# Minibinder variants against FecE

The target was the Fe(3+) dicitrate transport ATP-binding protein FecE from Pseudomonas.

Target sequence: MQELVAAGFWGTRLTPQQRSERLHAVLEDWCLSGLEQRPLMALSGGELQRALLARMSLAEAPVLLLDEPHAALDEDGQALCWKHIHAWHDEGRTVVVVCHDLASVRQHTQQVVQIKSTGCRFGPSKELIRPQPHMQVA

Starting binder sequence: GFRIPLDKPLIIHIEVDEGEYVIIRVNPKTNTLEVGEPVKDREEAKRLLREYAKEAGPPKVRQLLI

Modelled complex:
Amino acid sequence: MQELVAAGFWGTRLTPQQRSERLHAVLEDWCLSGLEQRPLMALSGGELQRALLARMSLAEAPVLLLDEPHAALDEDGQALCWKHIHAWHDEGRTVVVVCHDLASVRQHTQQVVQIKSTGCRFGPSKELIRPQPHMQVA
Amino acid sequence: GFRIPLDKPLIIHIEVDEGEYVIIRVNPKTNTLEVGEPVKDREEAKRLLREYAKEAGPPKVRQLLI
Repeated sequence: MQELVAAGFWGTRLTPQQRSERLHAVLEDWCLSGLEQRPLMALSGGELQRALLARMSLAEAPVLLLDEPHAALDEDGQALCWKHIHAWHDEGRTVVVVCHDLASVRQHTQQVVQIKSTGCRFGPSKELIRPQPHMQVA
Repeated sequence: GFRIPLDKPLIIHIEVDEGEYVIIRVNPKTNTLEVGEPVKDREEAKRLLREYAKEAGPPKVRQLLI
């Protein structure tokens, strides 16, 4: 498993010691401690998804594209994923996310691009995605 | 399609109808995020993505595929 995550160091200028320290930190941040030597085929869908997201934390890309990053995650894993998306944004990265949970989108994103057969729209998420009465879950 | 300036970091959602695909790329010359027109054919979307990869410079985008 850790080899998959460490692929995120590609093209970075970190020393072997810096990579080791950063790797351990990112594995802890994504609740992957203790799985370092686990074969990829032995990982659950949620564990594999968190490993792929942890790999993105190590990348130095200014723009991250996430296609349904929550799909394999339970409620706690989805909250963890949004926490890290906000952290990446706070580090100065743009995060593009495709997600079907409109309440989460309205809560966690700033802008939406809607590409619909009836027309395309771009604007603030809270203006284009209206609140739904039964989606007020913390 | 849309062209979104990348002069400030953003968290952007892209909403596409089910069964449709859009190609998303960073244009480093204009510092913009380009969202292409929707494509219904998965193999055509893959072909377009490969064409963009041939034209792109060093990767500026990381994508998580499911």

All structures and binding outcomes here came from prediction, not measurement.

## The central strand and its flanks

The first step changed binder isoleucine 12 to tyrosine. Ile12 had paired its backbone with target Val95 and Val97 and touched Gln111. With this edit applied, predicted binding stayed flat, so the start remained the parent, the best design so far. The ring kept those contacts and reached target Thr94, Val96 and Phe122, but binder Leu6 left Thr94, perhaps cancelling any gain.

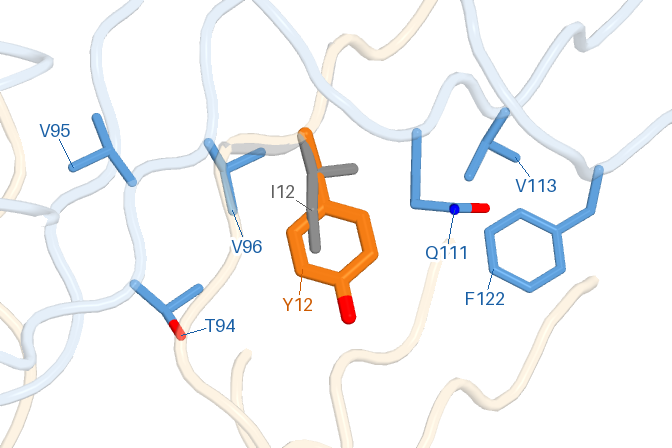
Isoleucine 12 (gray) to tyrosine (orange), with target Thr94, Val96, Gln111 and Phe122 in blue. Only one of the repeated predictions is pictured each time, with dashes for its possible hydrogen bonds; some don't hold up in repeat predictions, and the text doesn't count them.

Next, binder aspartate 17 went to tryptophan and glycine 36 to tyrosine. Asp17 had touched target Lys116 and hydrogen-bonded to the Ser117 backbone, while Gly36 had grazed Ile115. The variant was predicted to bind about as strongly as the parent, which was kept. Asp17's contacts disappeared and both rings only brushed target Ile115, probably burying little surface.

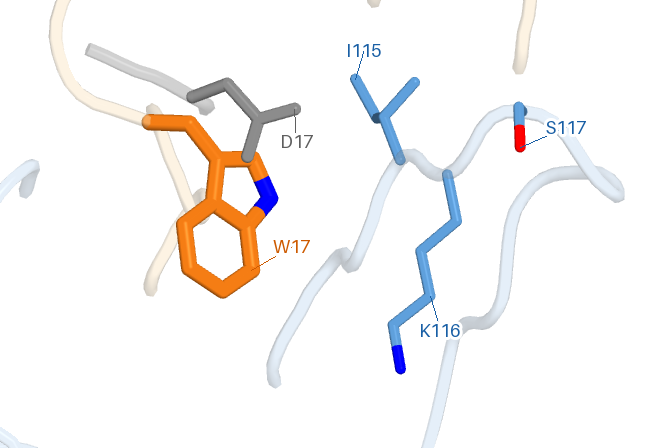
Aspartate 17 to tryptophan, with target Ile115, Lys116 and Ser117.

Binder isoleucine 4 to valine came with leucine 6 to tyrosine. The old residues had rested on target Phe122 and Thr94, respectively. Modelled binding held, and the parent stayed. Val4 added target Val113 and Tyr6 added Val63, but losses elsewhere, including binder Asp17's hydrogen bond to target Ser117, may have offset them.

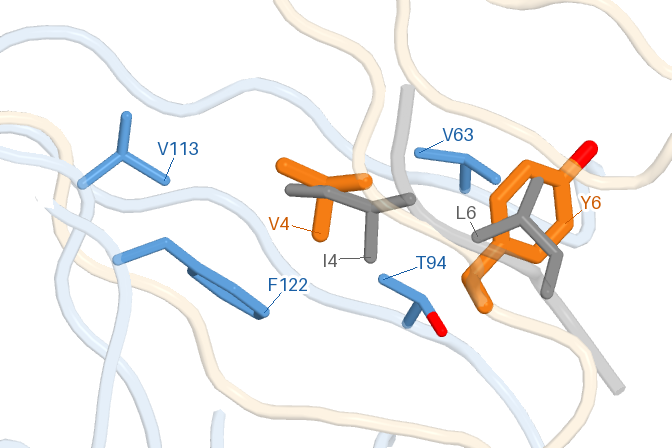
Isoleucine 4 to valine and leucine 6 to tyrosine, with target Val63, Thr94, Val113 and Phe122.

## Nonpolar surfaces at target Val96 and Leu52

The next step took binder isoleucine 14 to serine and leucine 64 to arginine. Both had paired with the target backbone, Ile14 lying against target Val96 and Leu64 among Leu52, Leu53, Leu66 and Pro69. Predicted binding went down sharply, and the edits were dropped. No reliable complex emerged. Polar or charged groups probably suited these greasy sites poorly, though neither edit was tested alone.

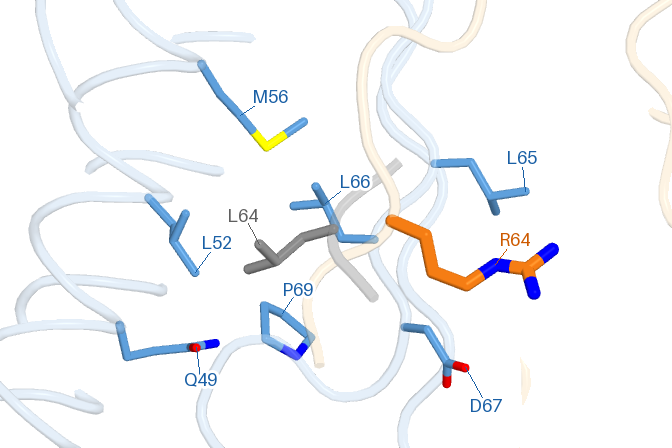
Leucine 64 to arginine, with target Leu52, Met56, Leu66 and Pro69.

Binder valine 22 to methionine was paired with leucine 33 to tyrosine. Val22 had touched target Ile115, and Leu33 target Val96. The variant was computed to bind far less strongly than the parent and was set aside. It could not be placed on the target with confidence, so crowding by either larger side chain was only a guess.

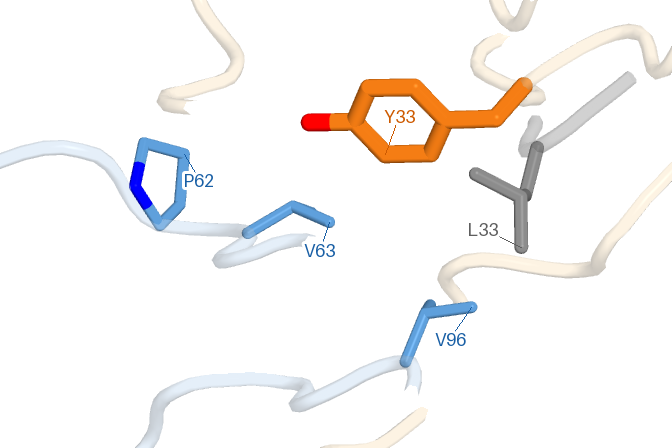
Leucine 33 to tyrosine, with target Pro62, Val63 and Val96.

## Around the two ends of the central strand

Binder isoleucine 4 then went to leucine and leucine 10 to aspartate. Ile4 had touched target Phe122, and Leu10 had made backbone hydrogen bonds with target Thr94 and Val95. Predicted binding improved, and this variant became the parent. Both positions kept those contacts, and Asp10 added a hydrogen bond to target Gln111. A polar partner plausibly suited that amide, although the edits were not separated.

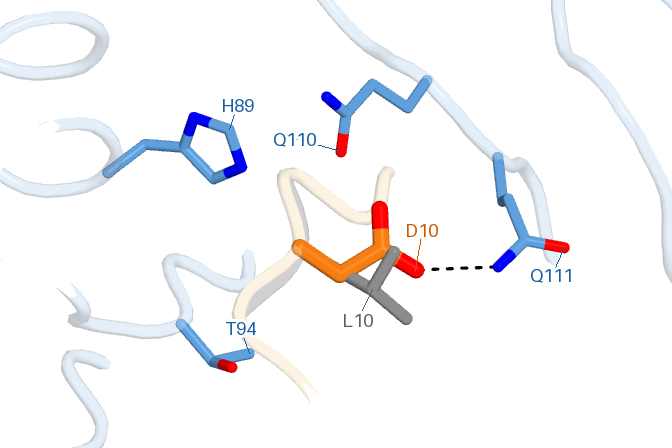
Leucine 10 to aspartate, with target His89, Thr94, Gln110 and Gln111.

The following step returned binder leucine 4 to isoleucine and changed valine 22 to proline. Leu4 had lain on target Phe122, while Val22 now only skimmed Ile115. Expected binding went up, and both edits were carried forward. Ile4 kept target Phe122, Pro22 met Val98, and binder Phe2 gained target Ile115 and Arg121. Proline may have stiffened its loop in a useful shape, but its share was not isolated.

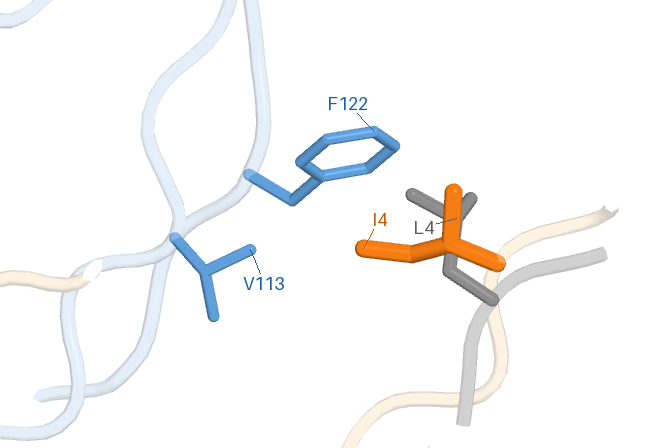
Leucine 4 to isoleucine, with target Val113 and Phe122.

Binder proline 9 to asparagine came with valine 35 to isoleucine. Pro9 had touched target Gly92 and hydrogen-bonded through its backbone to His89; Val35 had contacted target Val113 and Ile115. The variant was predicted to bind less strongly than the parent and was dropped. Ile35 kept the same partners and Asn9 added a hydrogen bond to the Gly92 backbone, but binder Asp10 lost its bond to target Thr94. The loop may have missed proline's rigidity.

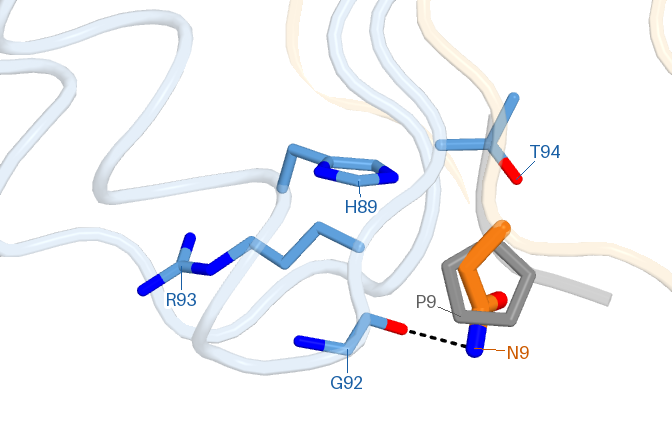
Proline 9 to asparagine, with target His89, Gly92, Arg93 and Thr94.

Binder glutamate 15 went to valine. Glu15 had paired with the backbone of target Val113 and Ile115, hydrogen-bonded to Gln114 and formed a salt bridge with Lys116. Modelled binding worsened, and the parent stayed. Valine kept the pairing and reached target Leu102, which apparently did not repay the lost polar bonds.

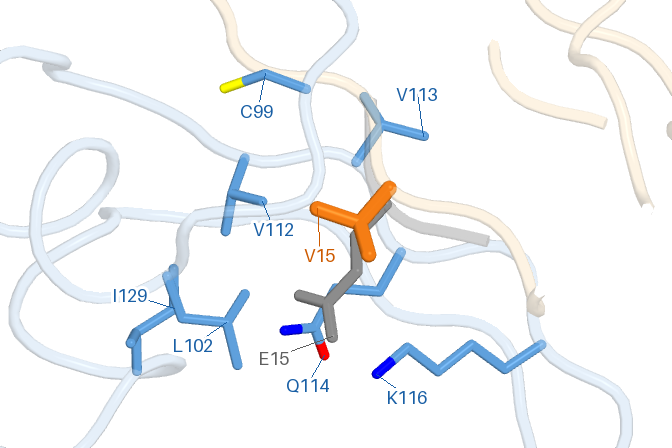
Glutamate 15 to valine, with target Leu102, Gln114 and Lys116.

Next came binder proline 9 to isoleucine and aspartate 10 to proline. Pro9 had contacted target His89 and Gly92, and Asp10 had bonded to Thr94, Val95 and Gln111. Predicted binding went down steeply, and neither edit was kept. Ile9 moved to target Thr94, while Pro10 lay against His89, Gln110 and Gln111 without aspartate's hydrogen bonds. Proline lacks a backbone amide hydrogen and may have disrupted strand pairing, though removing Pro9 could also have mattered.

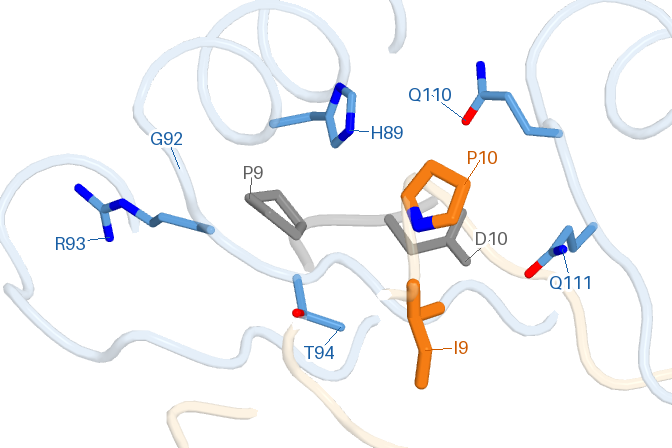
Aspartate 10 to proline and proline 9 to isoleucine, with target His89, Thr94, Gln110 and Gln111.

Binder glutamate 15 to glutamine was combined with arginine 42 to valine. Glu15 had engaged target Gln114 and Lys116, whereas Arg42, in the binder's helix, had no lasting target contact. The variant was computed to bind less strongly than the parent and was discarded. Gln15 kept the Gln114 hydrogen bond but lost the salt bridge. As with valine, this suggested that the charge mattered, although Val42 might also have unsettled the helix.

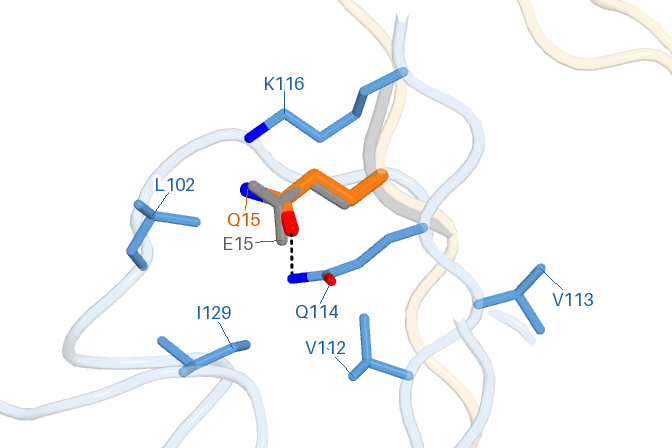
Glutamate 15 to glutamine, with target Leu102, Gln114 and Lys116.

Binder proline 9, which had contacted target His89 and Gly92, was then changed alone to threonine. Predicted binding worsened, so proline stayed. Thr9 kept both contacts and added target Arg93. The contacts did not explain the decline, but a loss of loop rigidity would fit all three replacements tried here.

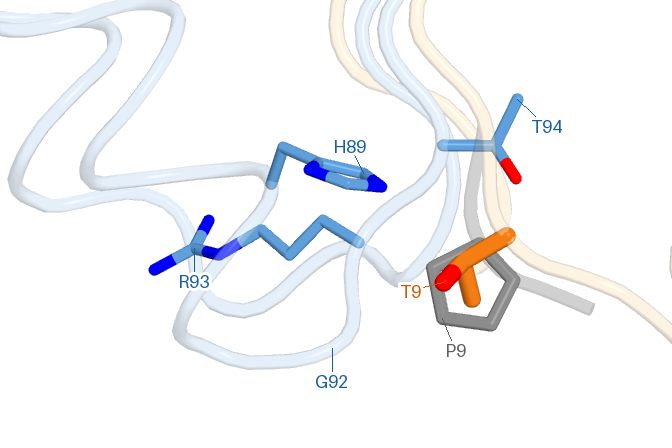
Proline 9 to threonine, with target His89, Gly92 and Arg93.

Binder isoleucine 12 to tyrosine was now joined by proline 38 to methionine. Ile12 had paired with target Val95 and Val97, and Pro38 had touched Ile115. Expected binding went down markedly, and the parent was retained. Tyr12 made the same contacts as before and Met38 kept Ile115, but binder Pro9 and Asp10 lost their backbone bonds to target His89 and Thr94. Since tyrosine had been neutral in the starting design, the cause might have been Met38 or a poorer fit of the ring in this parent.

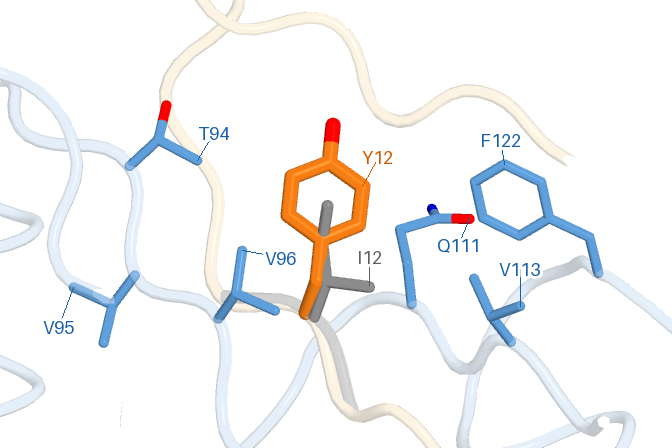
Isoleucine 12 to tyrosine, with target Thr94, Val96, Gln111 and Phe122.

## The binder's C-terminal loop and strand

Binder proline 59 went to aspartate. Pro59 had made only glancing contact with target Glu60, Ala61 and Pro62. The variant was predicted to bind more strongly than the parent and replaced it. Asp59 merely brushed Ala61 and Pro62, so its own contacts explained little. Binder Val61 gained target Val63, suggesting that a freer loop let the adjoining strand settle.

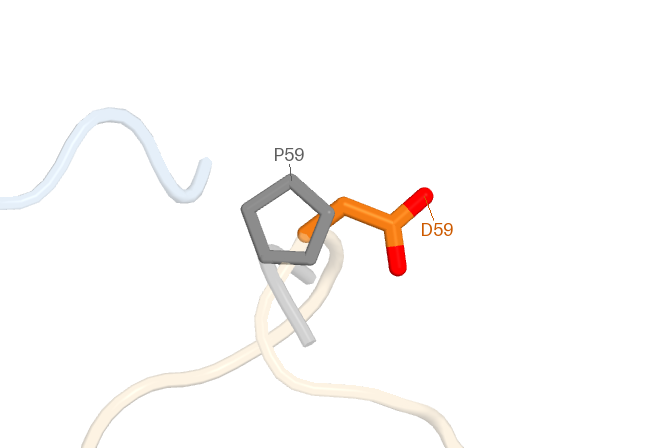
Proline 59 to aspartate, with no target residue close enough to draw.

Binder glutamine 63, which had rested against target Leu65, was changed to leucine. Modelled binding held, and the edit was not kept. Leu63 stayed on the same residue, while its binder neighbours gained some contacts and lost another. A greasier side chain seemed to offer no net advantage.

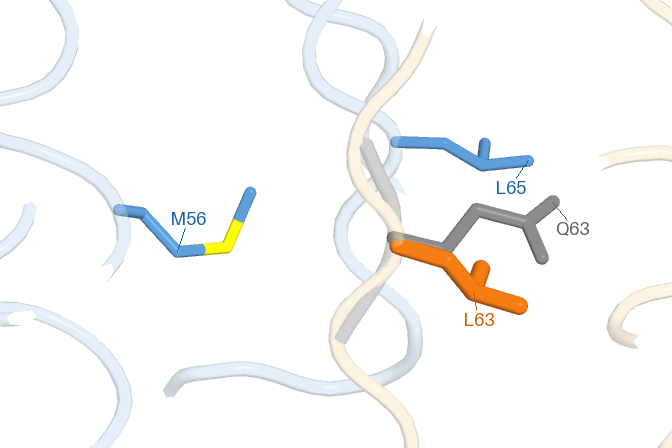
Glutamine 63 to leucine, with target Met56 and Leu65.

## The pocket by target Val105

Binder aspartate 10 to alanine came with histidine 13 to phenylalanine. Asp10 had hydrogen-bonded to target Gln111; His13 had bonded to the target Val97 backbone amid Val98, Cys99, Val105, Thr109 and Val112. Predicted binding stayed flat, and the parent stood. Both side-chain hydrogen bonds vanished, but strand pairing survived and Phe13 reached target Leu102 and Ile129. Added nonpolar contact may have balanced the losses.

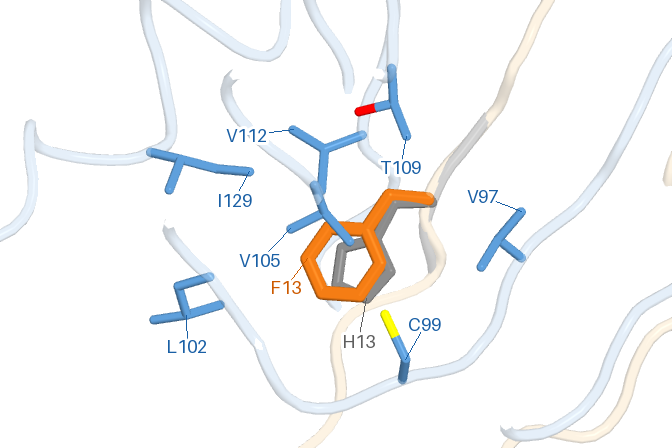
Histidine 13 to phenylalanine, with target Cys99, Leu102, Val105 and Ile129.

## The whole interface

The best design carried leucine 10 to aspartate, valine 22 to proline and proline 59 to aspartate. It was predicted to bind far better than the start, with a confidently modelled interface.

Final sequence: GFRIPLDKPDIIHIEVDEGEYPIIRVNPKTNTLEVGEPVKDREEAKRLLREYAKEAGPDKVRQLLI

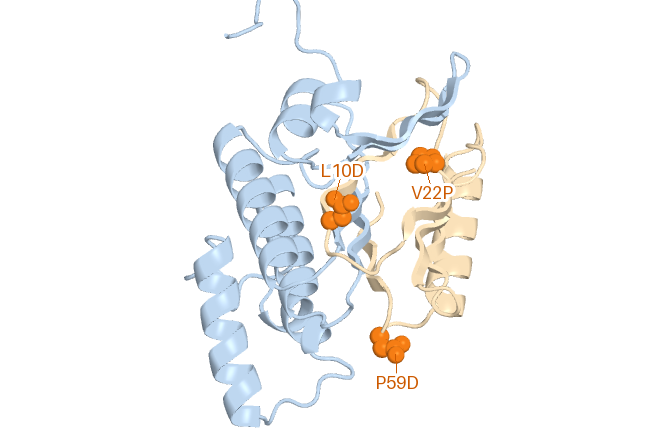
The final complex, with the target pale blue, the binder pale orange and side chains differing from the start as orange spheres.

The predictions favored a binder that paired its backbone with the target's strands through positions 10 to 15 and 60 to 64. They favored aliphatic residues at binder positions 14 and 33 against target Val96, and at 64 by target Leu52 and Leu53, though this evidence came from paired edits. They also favored binder Pro9 and a negative charge at 15 facing target Lys116. Aspartate outranked proline at binder position 59, while Asp10 and Pro22 accompanied gains without being isolated.

Variants were disfavored when they replaced binder Pro9, neutralized Glu15, put proline in the central strand, or placed polar groups at 14 and 64. Larger residues at 22 and 33 together, or at 12 and 38 together, also fared poorly, and extra aromatic contact brought no predicted gain.